Side-chain replacements in a minibinder against a bacterial ERCC4 domain-containing protein

Target, the ERCC4 domain-containing protein: MMNEPVDMVTLVRDLPSRPRGRACIVLTHEYGGQKEWAAELGRQTRSEHIDLLELFTQEKTLGDKVVQFLVPKLFDFLESRSQAPVLIVSGMEFLKATWTGQSNAVKQFASRIQTWNKNPCLLFVLQYDKILATYDFGKRHQYTYIVDQRETLAP

Starting minibinder, 87 residues: MSSRVRSLVAEAKKLVREARRLAREAGDRRAVFEVEIIARELKDIIEDVEEASEERREQKNEVAEKLLKDINSDLEKLIRRLRRQLQ

Predicted structure:
Amino acid sequence: MMNEPVDMVTLVRDLPSRPRGRACIVLTHEYGGQKEWAAELGRQTRSEHIDLLELFTQEKTLGDKVVQFLVPKLFDFLESRSQAPVLIVSGMEFLKATWTGQSNAVKQFASRIQTWNKNPCLLFVLQYDKILATYDFGKRHQYTYIVDQRETLAP
Amino acid sequence: MSSRVRSLVAEAKKLVREARRLAREAGDRRAVFEVEIIARELKDIIEDVEEASEERREQKNEVAEKLLKDINSDLEKLIRRLRRQLQ
């Protein structure tokens, strides 16, 4: 199997046309520059971008509720937050850190990605996570659920 | 495969057969294409569940249930549209 680079602009533009597989993860290997990379992808695809760390830092009521943002609440929040076709999300590592004591939380996150059929489509830009990198997303080859940033063409 | 997933698969197979029949009867080439895309998804979901290791079986069944409910809803909508077309 040849390891062809992923065109992220094309992937993001295709997400809204899909009935299923409407969420995807990009795994990054450096924490620095993650937000800027996500923002540039948003500009190139006319997608909305939010950085959750920045948002929770700026909005005190959200910041006070960090420990309440488990996987289900995170997805409900993102669904209600944007009316854009695609919402690109960065800066969620601080939330994931609160999940460490929660059984199966990262696998529950992957399951939500796998079954997302709602608006907005979601693209998560995350620091590398072994549980996500080894999660079995199944055999549906027409949907991309996870991409390694080093295997991408853009931005 | 859990009994709930097995029931949803049986329903999906029935809906695919009906949607194919109606799409062909209506001469609706776009609908035929849509049905075949869904049929491929159904096949992939069944394979994922059937090939699951014991440690992954619960997770695969939970995912499959959600995907199959969505597929069955889409097929029911398509069938209703095709029936209106044929009236």
């Amino acid at each position: 199997m040849m390891n062809e680079p992923v065109d992220m602009v094309t992937l993001v533009r295709d997400l809204p046309s899909r009935p299923r597989g409407r969420a995807c993860i990009v795994l990054t290997h450096e924490y620095g520059g993650q937000k800027e990379w996500a923002a540039e992808l948003g500009r190139q695809t006319r997608s909305e971008h939010i950085d959750l760390l920045e948002l929770f830092t700026q909005e005190k009521t959200l910041g006070d509720k960090v420990v309440q943002f488990l996987v289900p609440k995170l997805f409900d929040f993102l669904e209600s937050r944007s009316q854009a076709p695609v919402l690109i999300v960065s800066g969620m590592e601080f939330l994931k850190a609160t999940w460490t004591g929660q059984s199966n939380a990262v696998k529950q996150f992957a399951s939500r990605i796998q079954t997302w059929n709602k608006n907005p489509c979601l693209l998560f830009v995350l620091q590398y996570d072994k549980i996500l990198a080894t999660y079995d997303f199944g055999k549906r080859h027409q949907y991309t659920y996870i991409v390694d940033q080093r295997e991408t063409l853009a931005p | 495969m859990s009994s709930r997933v097995r029931s949803l698969v049986a329903e999906a197979k029935k809906l695919v057969r009906e949607a194919r029949r109606l799409a062909r009867e209506a001469g609706d080439r776009r609908a035929v294409f849509e049905v075949e895309i869904i049929a491929r998804e159904l096949k992939d979901i069944i394979e994922d569940v059937e090939e699951a290791s014991e440690e992954r079986r619960e997770q695969k069944n939970e995912v499959a249930e959600k995907l199959l409910k969505d597929i069955n809803s889409d097929l029911e909508k398509l069938i209703r549209r095709l029936r209106r077309q044929l009236q």

The target site consists mostly of loop residues, including Arg20, Asn117 and the stretch from Tyr135 to Tyr143, together with helical Gln114 and Thr115. The binder meets it with helices 2 and 3. All structures and effects on binding reported here come from computation, not experiment.

1. Predicted binding after Q59L is reduced relative to the starting design. Binder Gln59, in helix 3, lies against target Tyr135 and hydrogen-bonds to it, whereas leucine keeps only the packing. Binder Asp70 also loses its salt bridge to target Arg20, so lost polar contacts plausibly explain the decline.

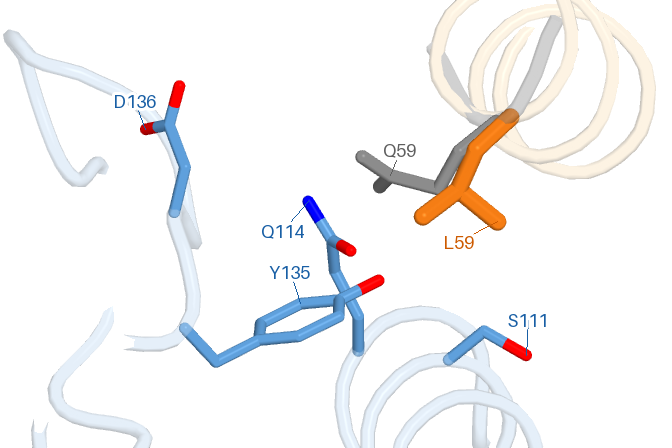
Q59L near target Gln114 and Tyr135, with the old side chain gray, the new one orange and target residues blue. These views use one predicted model apiece and draw its polar contacts as dashes; the discussion ignores those that don't recur across predictions.

2. The D44L+K60H change greatly decreases the binder's predicted affinity. Beforehand, binder Asp44 (helix 2) rests against target Arg140, and binder Lys60 (helix 3) forms a salt bridge with target Asp136. The mutant cannot be placed reliably on the target, and the loss of either charge could be responsible.

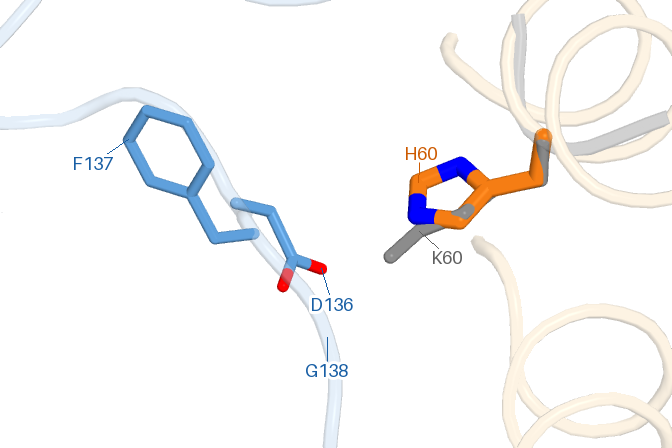
K60H overlaid on the earlier pose, near target Asp136 and Phe137.

3. D44H, compared with the running best, produces much looser modelled binding. The contact of binder Asp44 with target Arg140 gives way to an uncertain arrangement of the complex. This single replacement suggests that a small acid suits the basic target loop better than a bulkier, largely neutral ring.

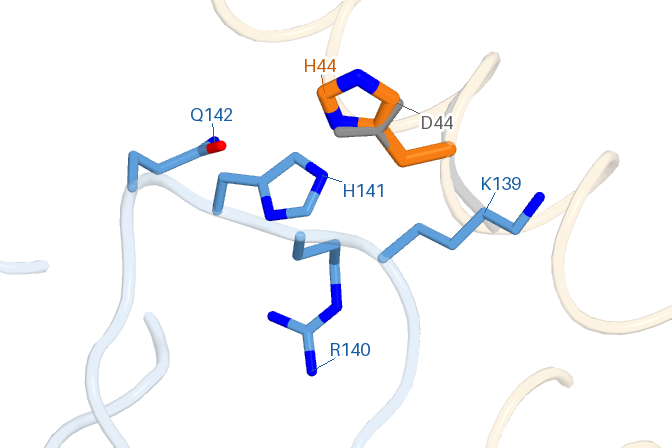
D44H overlaid on the earlier pose, near target Lys139, Arg140 and His141.

4. Following D48E, the complex shows essentially unchanged predicted binding. Binder Asp48, in helix 2, contacts target Gly138 and hydrogen-bonds to the Lys139 backbone. Glutamate keeps both interactions and also reaches the backbone of target Arg140, but its approach to negatively charged target Asp136 may cancel the gain. The starting design remains the running best.

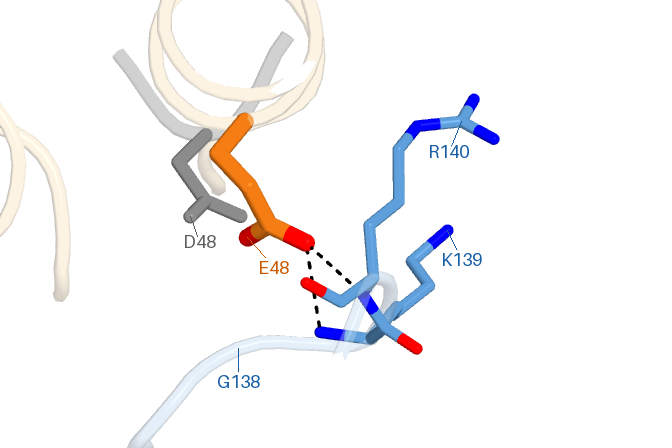
D48E beside target Gly138, Lys139 and Arg140.

5. If I38A+E41D is introduced, binding is predicted to improve greatly. Both positions lie in helix 2. Binder residue 38 only grazes target Arg20, before and after. Binder Asp41 retains the glutamate's salt bridge to target Arg20 and its contacts with Tyr143, and adds a hydrogen bond to target Gln142. The shorter acid may fit better between these loops, with alanine making room, although neither replacement is tested alone. This mutant becomes the running best.

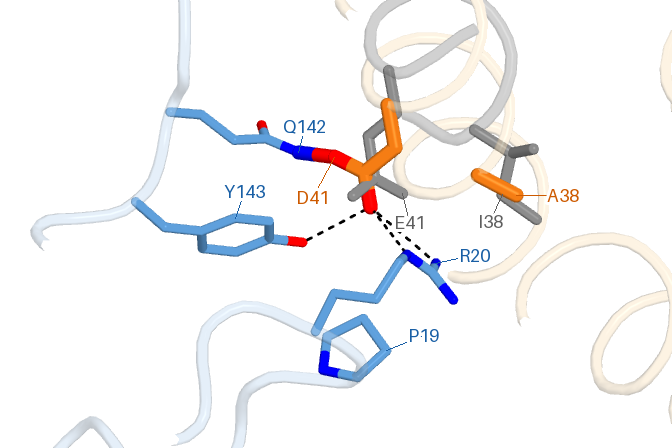
I38A+E41D with target Pro19, Arg20, Gln142 and Tyr143.

6. The K66Y mutant is expected to bind about as well as the running best, and is not kept. Lysine and tyrosine at this helix 3 position both lean on target Thr115, suggesting that the contact does not need a positive charge.

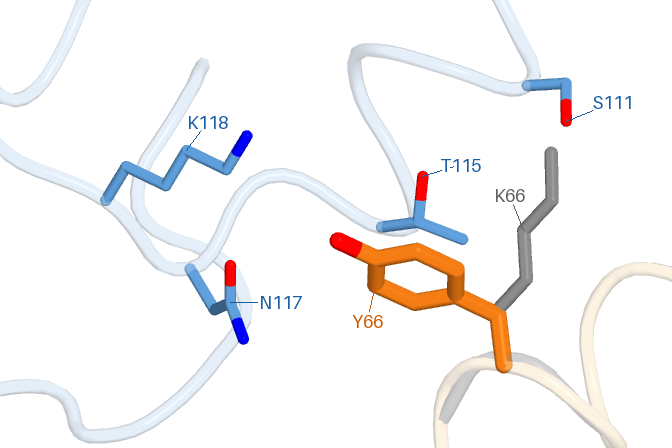
K66Y near target Thr115 and Asn117.

7. Predicted binding after D48E, now on the I38A+E41D background, is about the same. Either acid sits near the like charge of target Asp136. Glutamate gains packing against target Gly138, while binder Lys60 loses its packing against target Asp136. The trade appears even, and Asp48 stays.

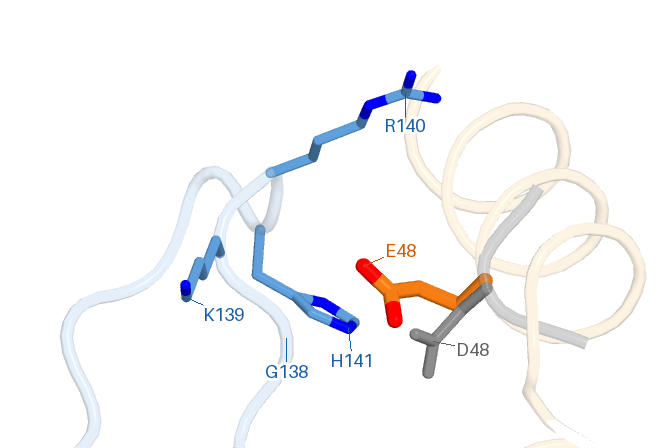
D48E beside the target loop from Gly138 to His141.

8. The D48L+E51Q change sharply decreases computed affinity. In the running best, binder Asp48 is near target Asp136, and binder Glu51, also in helix 2, pairs with target Arg140. With both acids neutralized, no dependable pose emerges. Lost attraction to the basic loop may outweigh any relief of repulsion.

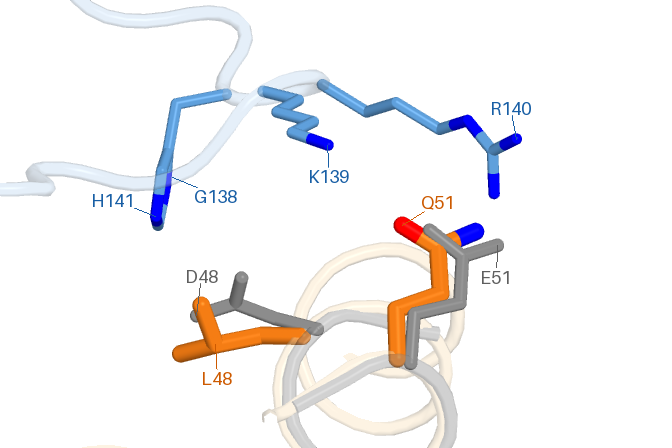
D48L+E51Q overlaid on the earlier pose, near target Lys139 and Arg140.

9. D48H produces much looser predicted binding than the running best. Histidine packs against target Asp136, where aspartate faced a like charge, but the binder shifts on the target. Since glutamate is tolerated, position 48 seems to need a negative charge, perhaps to complement target Lys139 and Arg140.

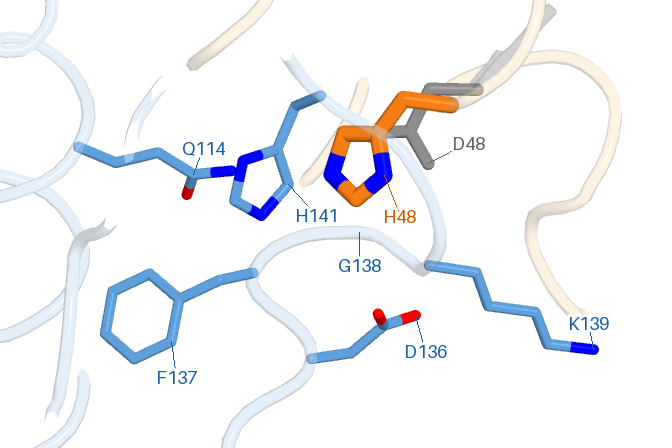
D48H near target Asp136, Gly138 and Lys139.

10. Following A38L+K66M, the complex shows severely impaired modelled binding. Binder Leu38 skims target Arg20 as alanine does, and binder Met66 preserves the lysine's contact with target Thr115. These contacts do not explain the loss. A preference for a small residue at 38 would agree with mutant 5, but neither replacement is isolated.

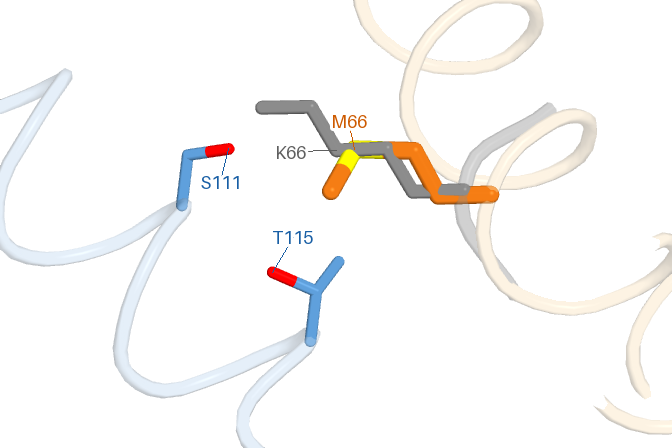
K66M near target Ser111 and Thr115.

11. If D41L+D48N is introduced, binding is expected to weaken greatly. The binder adopts a different pose, in which Leu41 only brushes target Tyr31 and Gln127 instead of engaging Arg20, Gln142 and Tyr143. Binder residue 48, previously near target Asp136, has no persistent partner. Leucine cannot supply the aspartate's polar bonds, although the charge lost at 48 may also matter.

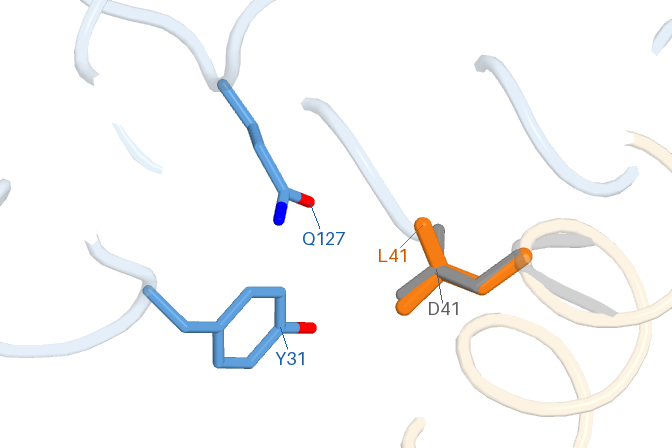
D41L near target Tyr31 and Gln127, with the old binder overlaid on the new pose.

12. The R56K+D74P mutant is predicted to bind far worse. Binder Arg56 and Asp74, both in helix 3, form salt bridges with target Asp136 and Arg20, respectively, whereas the mutant's placement is uncertain. Lysine conserves charge, while proline removes it and tends to break helices, making D74P the likelier but unproven cause.

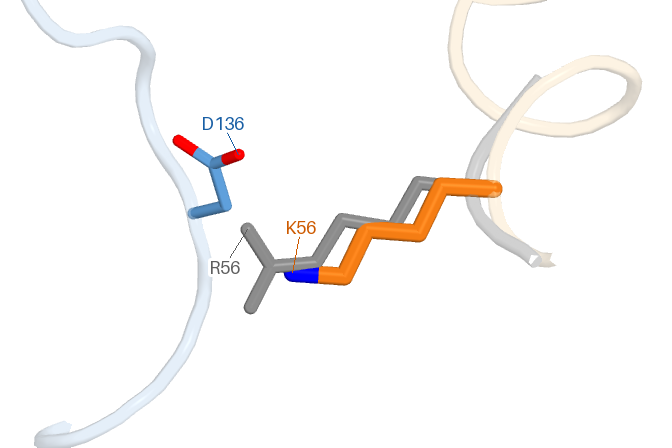
R56K overlaid on the earlier pose, beside target Asp136.

13. Computed binding after D41E+D70R is greatly reduced. Binder Asp41 and Asp70 (helix 3) both pair with target Arg20, and Asp70 also hydrogen-bonds to target Asn117. The mutant sits differently, with its Glu41 against target Tyr31 and its Arg70 scarcely reaching that residue. Glutamate at 41 supports the original pose in the starting design, so repulsion between binder Arg70 and target Arg20 may drive the move.

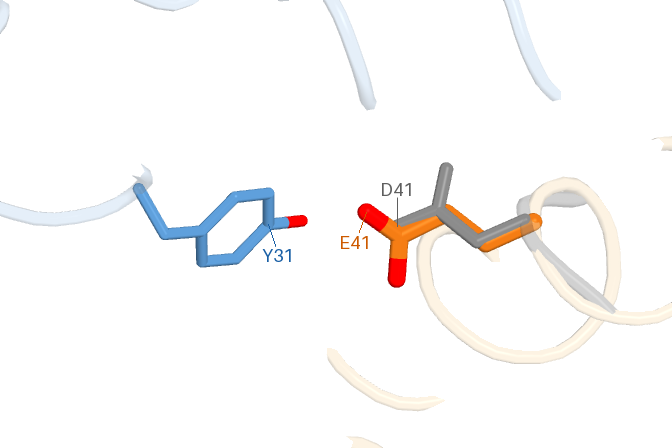
D41E near target Tyr31, with the old binder overlaid on the new pose.

14. The I37W change increases the binder's predicted affinity. Binder Ile37, in helix 2, packs only against target Pro19. Tryptophan keeps that contact and extends across target Gln142 and Tyr143, with a backbone hydrogen bond to the former and a hydrogen bond to the latter. Its broad ring probably helps by covering more of the loop surface. Elsewhere, binder Glu47 gains a salt bridge to target Lys139. This mutant becomes the running best.

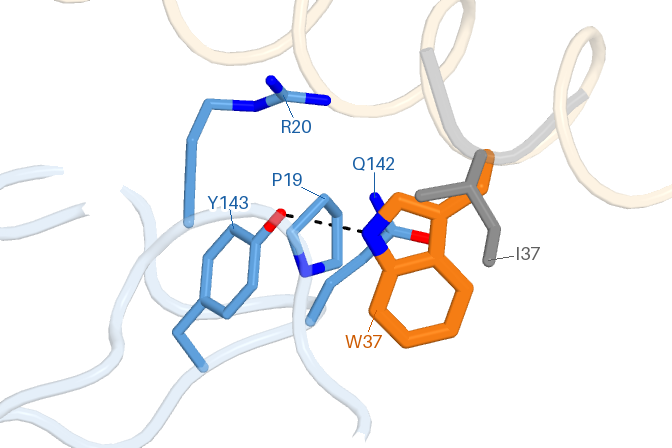
I37W with target Pro19, Gln142 and Tyr143.

15. D41K+D48N, compared with the new running best, produces far looser modelled binding. Beforehand, binder Asp41 bonds to target Arg20, Gln142 and Tyr143, and binder Asp48 to the backbone of target Lys139. The mutant has no well-defined position on the target. Lysine would probably repel target Arg20, and asparagine removes another acid facing the site.

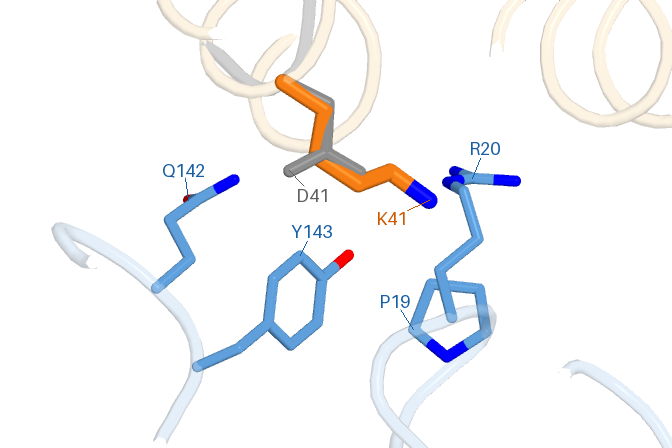
D41K overlaid on the earlier pose, near target Arg20, Gln142 and Tyr143.

16. Following E51D, the complex shows roughly unchanged predicted binding. The shorter acid makes no lasting target contact, and binder residues 51 and 47 both lose their salt bridges to target Lys139, while binder Trp37 gains contact with target Arg18. Either those bridges contribute little or the new packing compensates. Glu51 is retained.

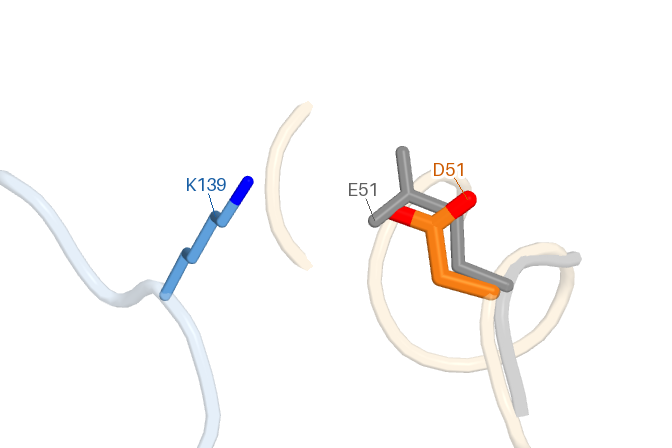
E51D beside target Lys139.

17. If D41Y is introduced, binding is predicted to weaken drastically. Binder Asp41 links target Arg20, Gln142 and Tyr143, but with tyrosine no trustworthy arrangement is found. This single replacement supports the inference that the position needs a compact, negatively charged side chain.

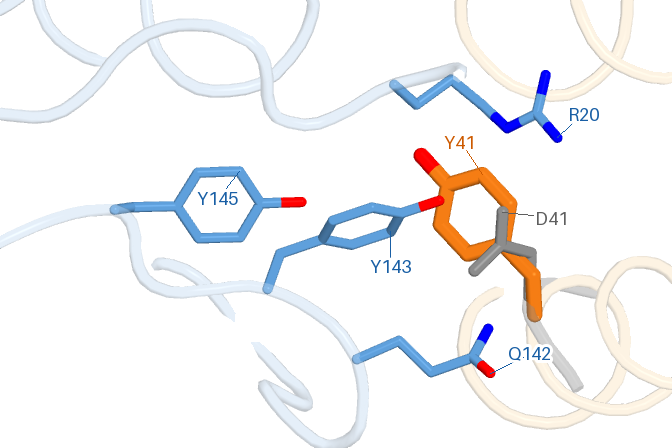
D41Y overlaid on the earlier pose, near target Arg20, Gln142 and Tyr143.

The best design overall is mutant 14, which carries I37W+I38A+E41D. Its interface is modelled with confidence, and its predicted binding is far better than that of the starting design.

Final sequence: MSSRVRSLVAEAKKLVREARRLAREAGDRRAVFEVEWAARDLKDIIEDVEEASEERREQKNEVAEKLLKDINSDLEKLIRRLRRQLQ

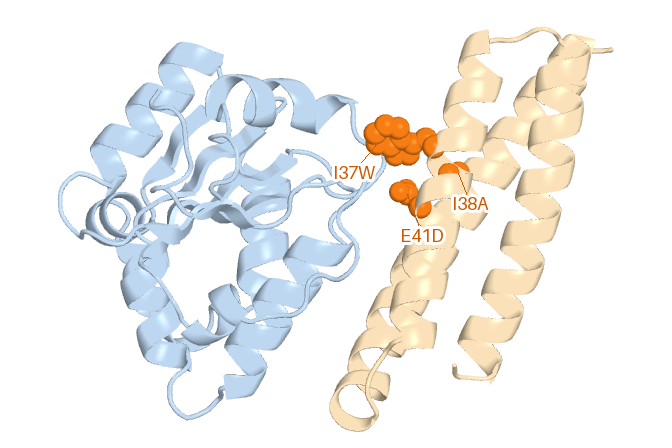
The final complex, with the target pale blue, the binder pale orange and side chains that differ from the start as orange spheres.

The predictions favor a binder that presents an acidic face to target Arg20 and the loop around Lys139. On binder helix 2, they favor aspartate at 41 to link target Arg20, Gln142 and Tyr143, accompanied by a small residue at 38 and by tryptophan at 37 over target Pro19, Gln142 and Tyr143. Aspartate is preferred at 44, and either acid serves at 48. On helix 3, they favor glutamine at 59 for target Tyr135. The best model also pairs binder Asp70 and Asp74 with target Arg20, and binder Arg56 and Lys60 with target Asp136, although these positions are changed only in combination. Tyrosine at 66 and aspartate at 51 are tolerated without gain. The predictions argue against neutralizing or reversing the acids at 41, 44 and 48 and, less directly, against a positive charge at 70 or proline within helix 3.